The surface this binder covers is a stretch of β-strands on a YaeQ family protein from Sphaerotilaceae, where hydrophobic side chains lie among polar and charged ones. The binder is a 67-residue minibinder with two helices.

Target sequence: MAIRSTVHKADLSIADMDRHHYADHSLTLARHPSETEERLMVRLVAFSMHAEERLTPAGGISTEDEPDFWHLDDTGSIRLWLQVGLPDERLLRKASGRSDEVILYTYGGRKAEAWRQDNAAALAKLSKLTIWYLPDDECEALLPLVERTMRLGATIQDGHLLLAGDKASVEITPQLWQRGQAG

Starting binder: QDEEADEAFRKLRRPFRKEFRKLWKLFKKASRSGNPDEERRVEEQMKQLREEASREFAEWAKERRRR

All structures and binding effects here are computed, not measured, so read them as predictions. Each candidate is made from the current lead and compared with it. The first lead is the starting design, which has no reliably predicted position on the target.

Q: Would you expect F20H to loosen this binder's hold on the target?

A: Yes, the predicted hold loosens. In the binder's first helix, Phe20 gives way to a smaller, more polar ring. Lost hydrophobic surface may matter, but neither design is placed reliably enough to tell.

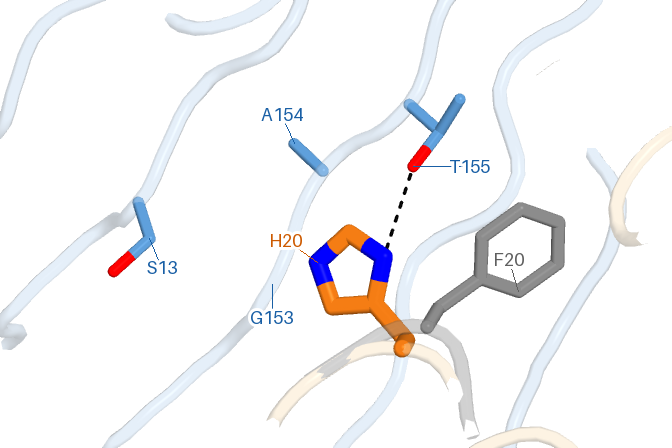
F20H, with the old binder laid onto the new pose, shows the old side chain in gray, the new in orange, and target Ser13, Gly153, Ala154 and Thr155 in blue. Dashes in these pictures mark polar contacts in a single prediction; the discussion ignores those that don't recur across predictions.

Q: Is R50K likely to make the binder stickier toward the target?

A: No, it is predicted to be less sticky. Lysine keeps the positive charge of Arg50, in the binder's second helix, but lacks its flat guanidinium group. With the docking uncertain, no contact explains the decline.

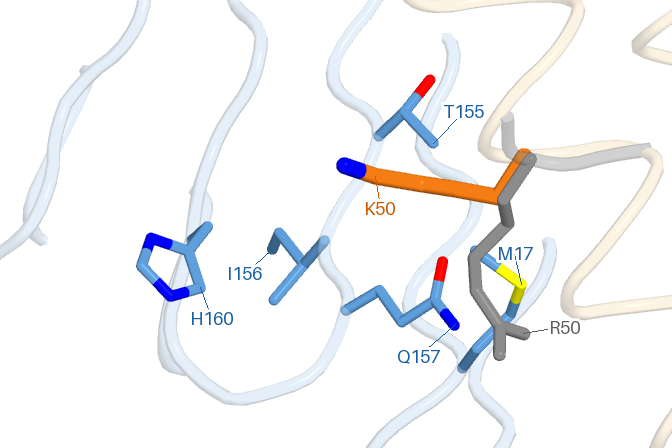
R50K is shown with target Met17, Thr155, Gln157 and His160, the old binder laid onto the new pose.

Q: Is the R50E variant worse at binding the target than the current lead?

A: Yes, it is modeled as worse. The same position now has a shorter side chain of opposite charge, again without a dependable pose. Since lysine also falls short, charge alone seems an incomplete explanation.

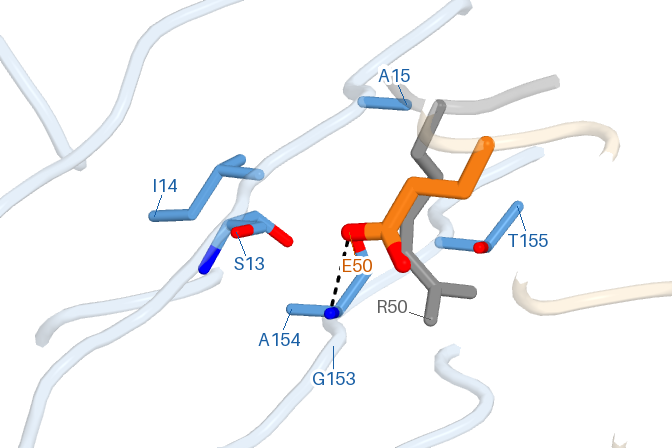
R50E is shown with target Ser13, Ala15, Gly153 and Thr155.

Q: Consider F20W. Does it raise, lower, or preserve binding?

A: It lowers predicted binding. Binder position 20 stays aromatic but grows, and the docking remains unresolved. Both a smaller and a larger ring trail phenylalanine, perhaps reflecting a preference for its size or its wholly nonpolar ring.

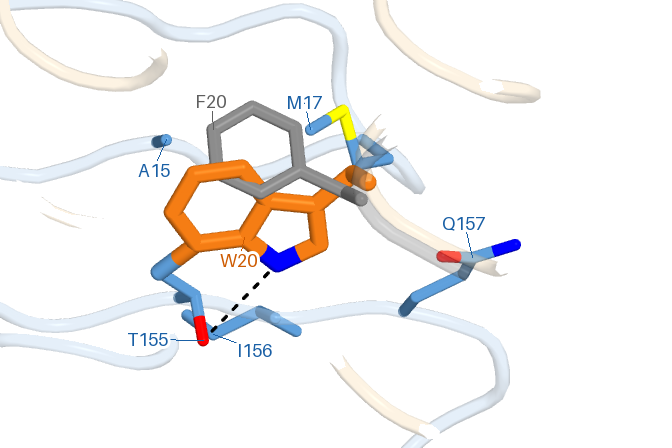
F20W is shown with target Ala15, Met17, Thr155 and Gln157.

Q: Should E43W go into the affinity-maturation round?

A: No, it is predicted to undermine binding. A bulky aromatic replaces acidic Glu43 in the binder's second helix. The added hydrophobic surface yields no clear placement, so the cause stays open.

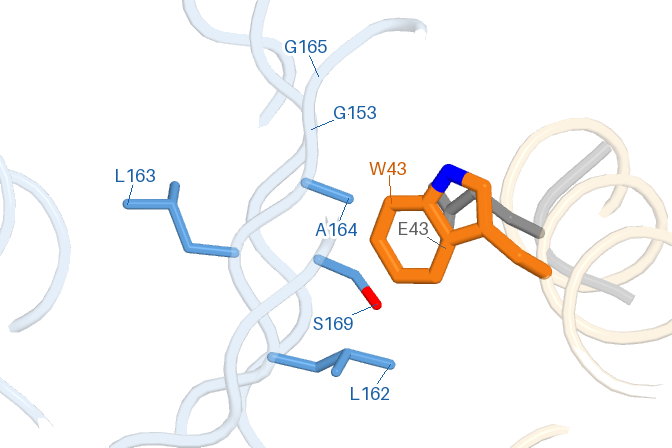
E43W is shown with target Gly153, Leu162, Ala164 and Ser169.

Q: Would you expect K28N to loosen the binder's hold?

A: Yes, the modeled hold loosens. Replacing Lys28 in the binder's first helix with asparagine removes both reach and positive charge. There are no trustworthy contacts to show whether either is responsible.

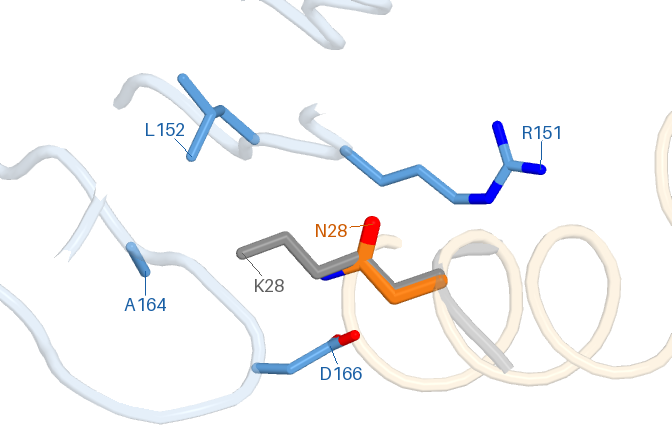
K28N is shown with target Arg151, Leu152, Ala164 and Asp166, the old binder laid onto the new pose.

Q: Is E43R/R50E likely to make the binder stickier?

A: No, the prediction is less sticky. Opposite charges trade places about two turns apart on the binder's second helix, preserving net charge. The pose is still uncertain, although R50E is already unfavorable alone and may contribute here.

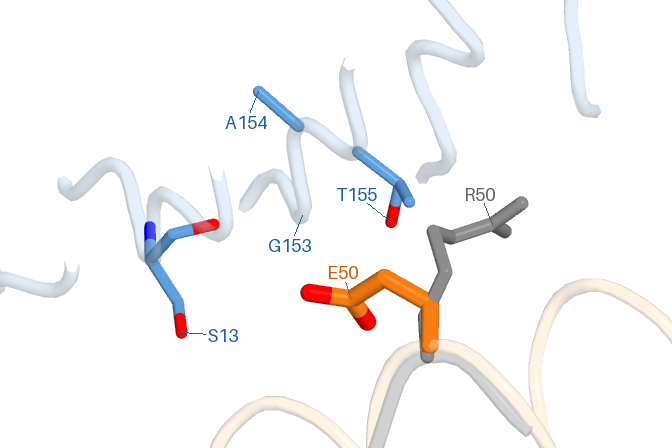
The R50E mutation of this pair is shown with target Ser13, Gly153 and Thr155, the old binder laid onto the new pose.

Q: Is the F9I/A53Q variant worse at binding than the current lead?

A: Yes, its computed binding is worse. The binder's first helix exchanges aromatic Phe9 for branched isoleucine, while its second exchanges small Ala53 for polar glutamine. Their effects cannot be separated, and no settled interface offers an explanation. The starting design remains the lead.

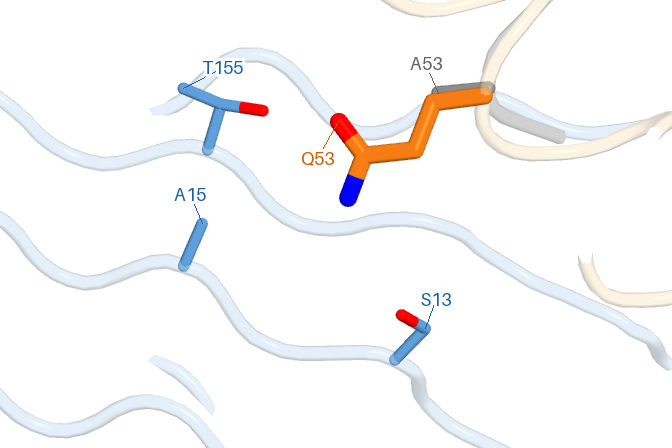
The A53Q mutation of this pair is shown with target Ser13, Ala15 and Thr155, the old binder laid onto the new pose.

Q: Consider S54I. Does it raise, lower, or preserve binding?

A: It raises predicted binding greatly. With isoleucine replacing small, polar Ser54 in its second helix, the binder takes a well-defined position. Its Ile54 rests against target Ser13, Tyr22, Ala23 and Asp24. A branched hydrocarbon can cover an aromatic ring and the nonpolar parts of neighboring residues better than serine can, so it plausibly anchors the helix. S54I is carried forward in the new lead.

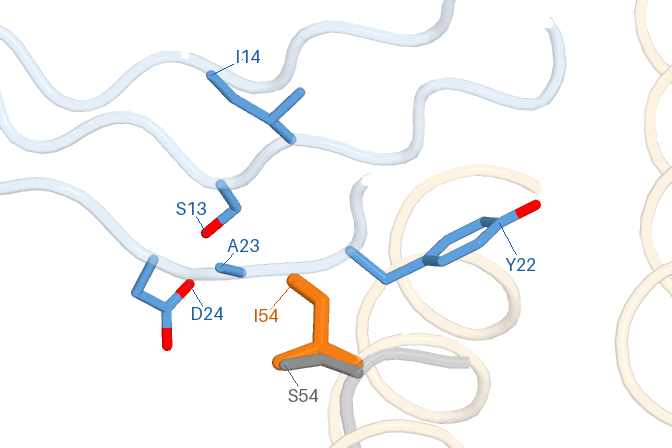
S54I is shown with target Ser13, Tyr22, Ala23 and Asp24.

Q: Should R50K, now made alongside Ile54, go into the affinity-maturation round?

A: No, it is predicted to undermine binding severely. In the current lead, binder Arg50 lies against target Ala15 and Gly153 and hydrogen-bonds to target Thr155. With lysine, the binder loses its reliable placement. Arginine's reach and hydrogen-bonding geometry probably matter, so keeping the charge does not make a mutation safe.

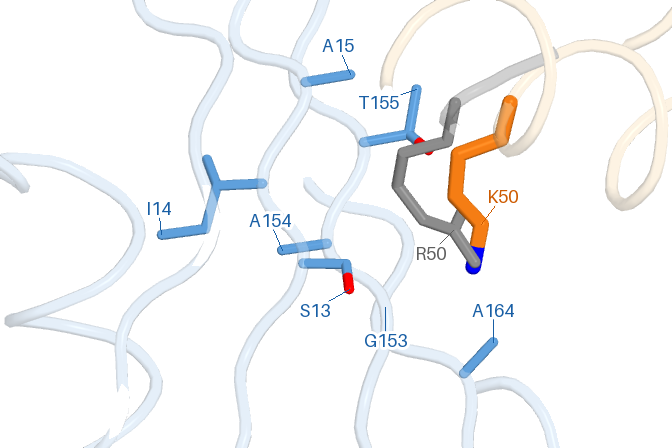
R50K is shown with target Ser13, Ala15, Gly153 and Thr155.

Q: Would you expect R50M/A53Y to loosen the binder's hold?

A: Yes, the predicted hold loosens sharply. Methionine cannot reproduce the hydrogen bond from binder Arg50 to target Thr155. Binder Ala53 only grazes target Tyr22, and a tyrosine in its place might crowd that area. The candidate has no dependable pose, and either mutation or both could be responsible.

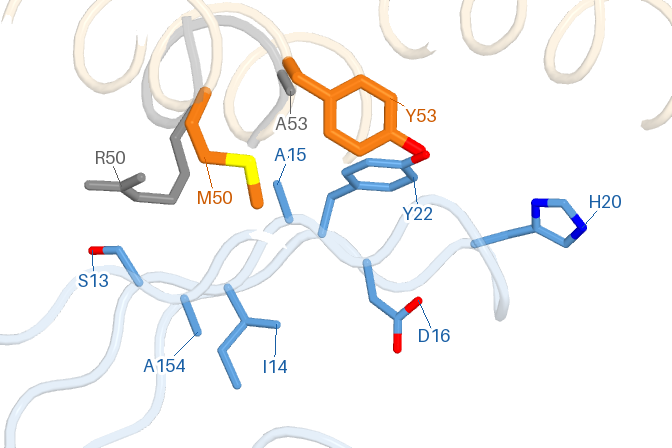
R50M/A53Y is shown with target Ser13, Ala15, His20 and Tyr22, the variant laid onto the earlier design's pose.

Q: Is R50I/F57L likely to make the binder stickier?

A: No, it is modeled as far less sticky. Isoleucine lacks the length and polar tip with which binder Arg50 reaches target Thr155. Farther along that helix, leucine replaces the Phe57 ring that leans on target Tyr22. The docking becomes uncertain, and we cannot divide the loss between the two mutations.

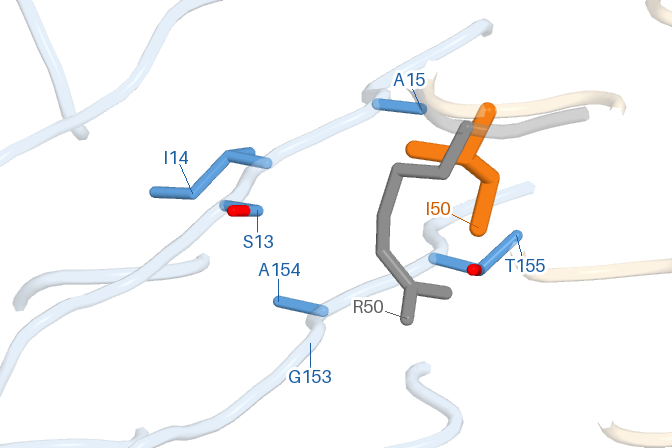
The R50I mutation of this pair is shown with target Ala15, Gly153 and Thr155, the variant laid onto the earlier design's pose.

Q: Is the R21M variant worse at binding than the current lead?

A: Yes, it is predicted to be much worse. Arg21, in the binder's first helix, contacts target Gln157 and forms a salt bridge with target Asp158. With neutral methionine, the binder sits differently, and its Met21 meets target Ser13. Arginine may help orient the helix against this polar patch.

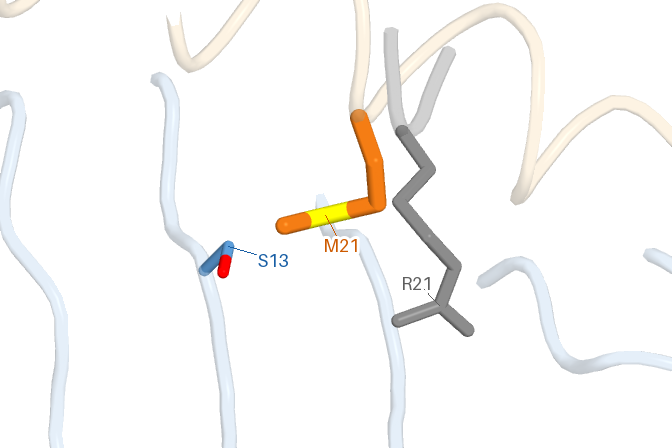
R21M is shown with target Ser13, the old binder laid onto the new pose.

Q: Consider F27W/E43A. Does it raise, lower, or preserve binding?

A: It raises modeled binding. Phe27, in the binder's first helix, sits against target Leu162 and Ser169; the larger tryptophan keeps both and reaches target Glu171. Binder position 43 only brushes target Ser169, whether as glutamate or alanine. The broader ring is a tempting explanation, but removing a charge or favoring the helix with alanine could also help. Both mutations join S54I in the lead.

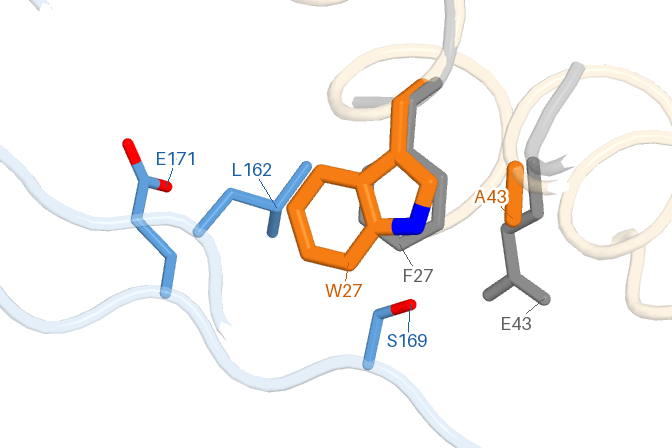
F27W/E43A is shown with target Leu162, Ser169 and Glu171.

Q: Should R17E go into the affinity-maturation round?

A: Yes, it is predicted to boost binding. Arg17, in the binder's first helix, lies against target Met17. Glutamate keeps that contact and adds hydrogen bonds to target His20 and Tyr22, whose side chains can both donate to a carboxylate. Elsewhere, binder Phe9 loses contact with target His20, binder Ala53 leaves target Tyr22, and binder Arg21 loses its salt bridge to target Asp158. The new bonds appear to outweigh those losses, so that salt bridge seems dispensable here. R17E joins the lead.

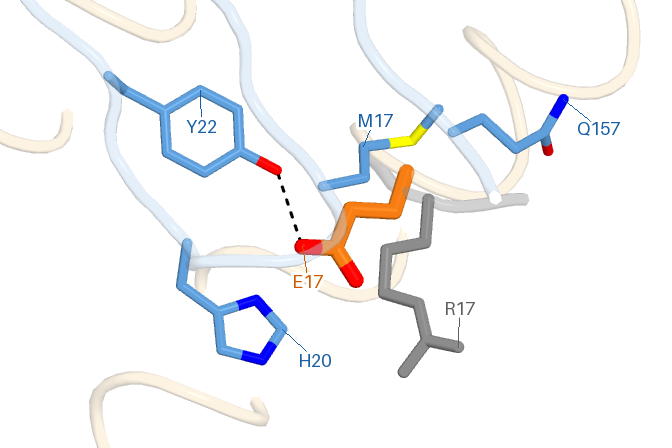
R17E is shown with target Met17, His20, Tyr22 and Gln157.

Q: Would you expect R40M to loosen the binder's hold?

A: No, the predicted hold is about the same. Arg40, in the binder's second helix, has no consistent partner on the target, whereas methionine settles against target Lys167 and Ala168. That added contact brings no clear benefit, perhaps because it is peripheral. The lead keeps its arginine.

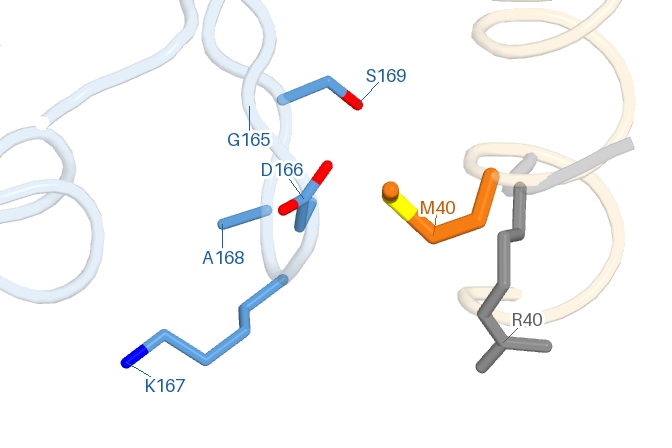
R40M is shown with target Asp166, Lys167, Ala168 and Ser169.

Q: Is R21L/W27N likely to make the binder stickier?

A: No, it is predicted to be far less sticky. Leucine at binder position 21 retains the contact with target Gln157 but gives up the charge. In the current lead, binder Trp27 covers target Leu162, Ser169, Val170 and Glu171 and hydrogen-bonds to that serine; asparagine merely skims the first two. Binder Trp24 also loses its contact with target Gln157 and its hydrogen bond to target Glu171, and binder Lys28 no longer rests on that glutamate. Removing the large ring may unsettle the whole patch, though R21L could share the responsibility. Neither mutation is kept.

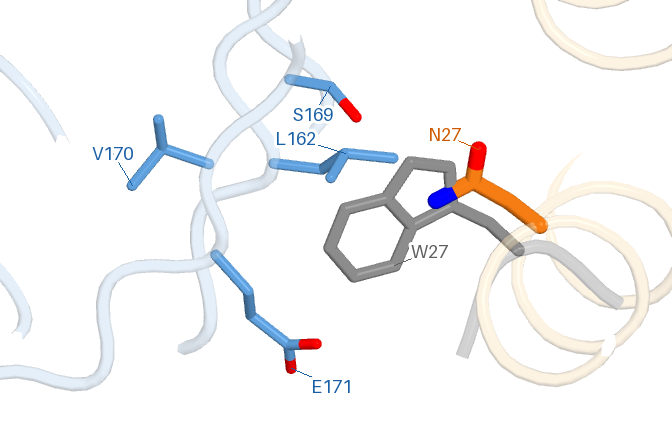
The W27N mutation of this pair is shown with target Leu162, Ser169, Val170 and Glu171.

The best design overall is R17E/F27W/E43A/S54I, which has a confidently modeled interface and is predicted to bind far better than the start.

Final binder: QDEEADEAFRKLRRPFEKEFRKLWKLWKKASRSGNPDEERRVAEQMKQLREEAIREFAEWAKERRRR

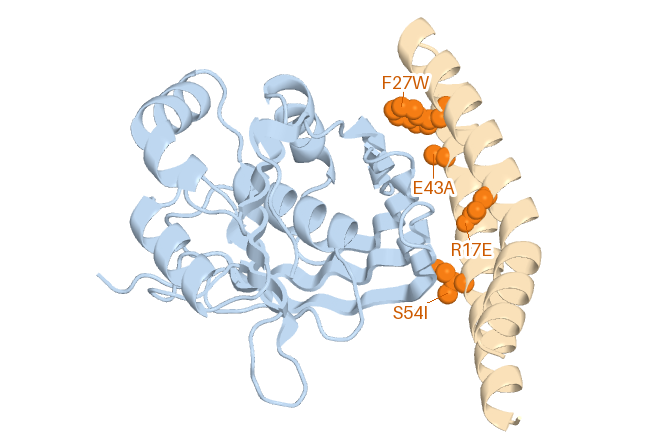
The final complex is shown with the target in pale blue, the binder in pale orange, and the side chains of R17E/F27W/E43A/S54I as orange spheres.

So what does this target want from a binder? On the binder's second helix, the predictions favor a branched hydrophobic residue, Ile54, against target Tyr22 and its neighbors, and Arg50 reaching target Thr155. On the first helix, they favor a hydrogen-bond acceptor, Glu17, facing target His20 and Tyr22, and Arg21 beside target Gln157. They also favor the binder's broad Trp27 ring over target Leu162 and Ser169 through Glu171, a gain seen only together with binder Ala43.

Other binder residues complete the modeled interface. Phe20 supplies a nonpolar ring against target Ala15, Met17 and Thr155, and binder Lys28 forms a salt bridge with target Glu171. Binder Trp24 spreads across the target's strands around Gln157 and Leu162, binder Met46 and Phe57 add hydrophobic packing, and binder Arg13 and Glu39 add hydrogen bonds, though no candidate isolates the contribution of these five.

The predictions argue against replacing binder Arg50, even with lysine, changing the ring at position 20, swapping Lys28 for asparagine, or putting methionine at 21. They also disfavor a small polar residue at binder position 27 paired with leucine at 21. Extra contact alone, as at binder position 40, is not enough to improve predicted binding.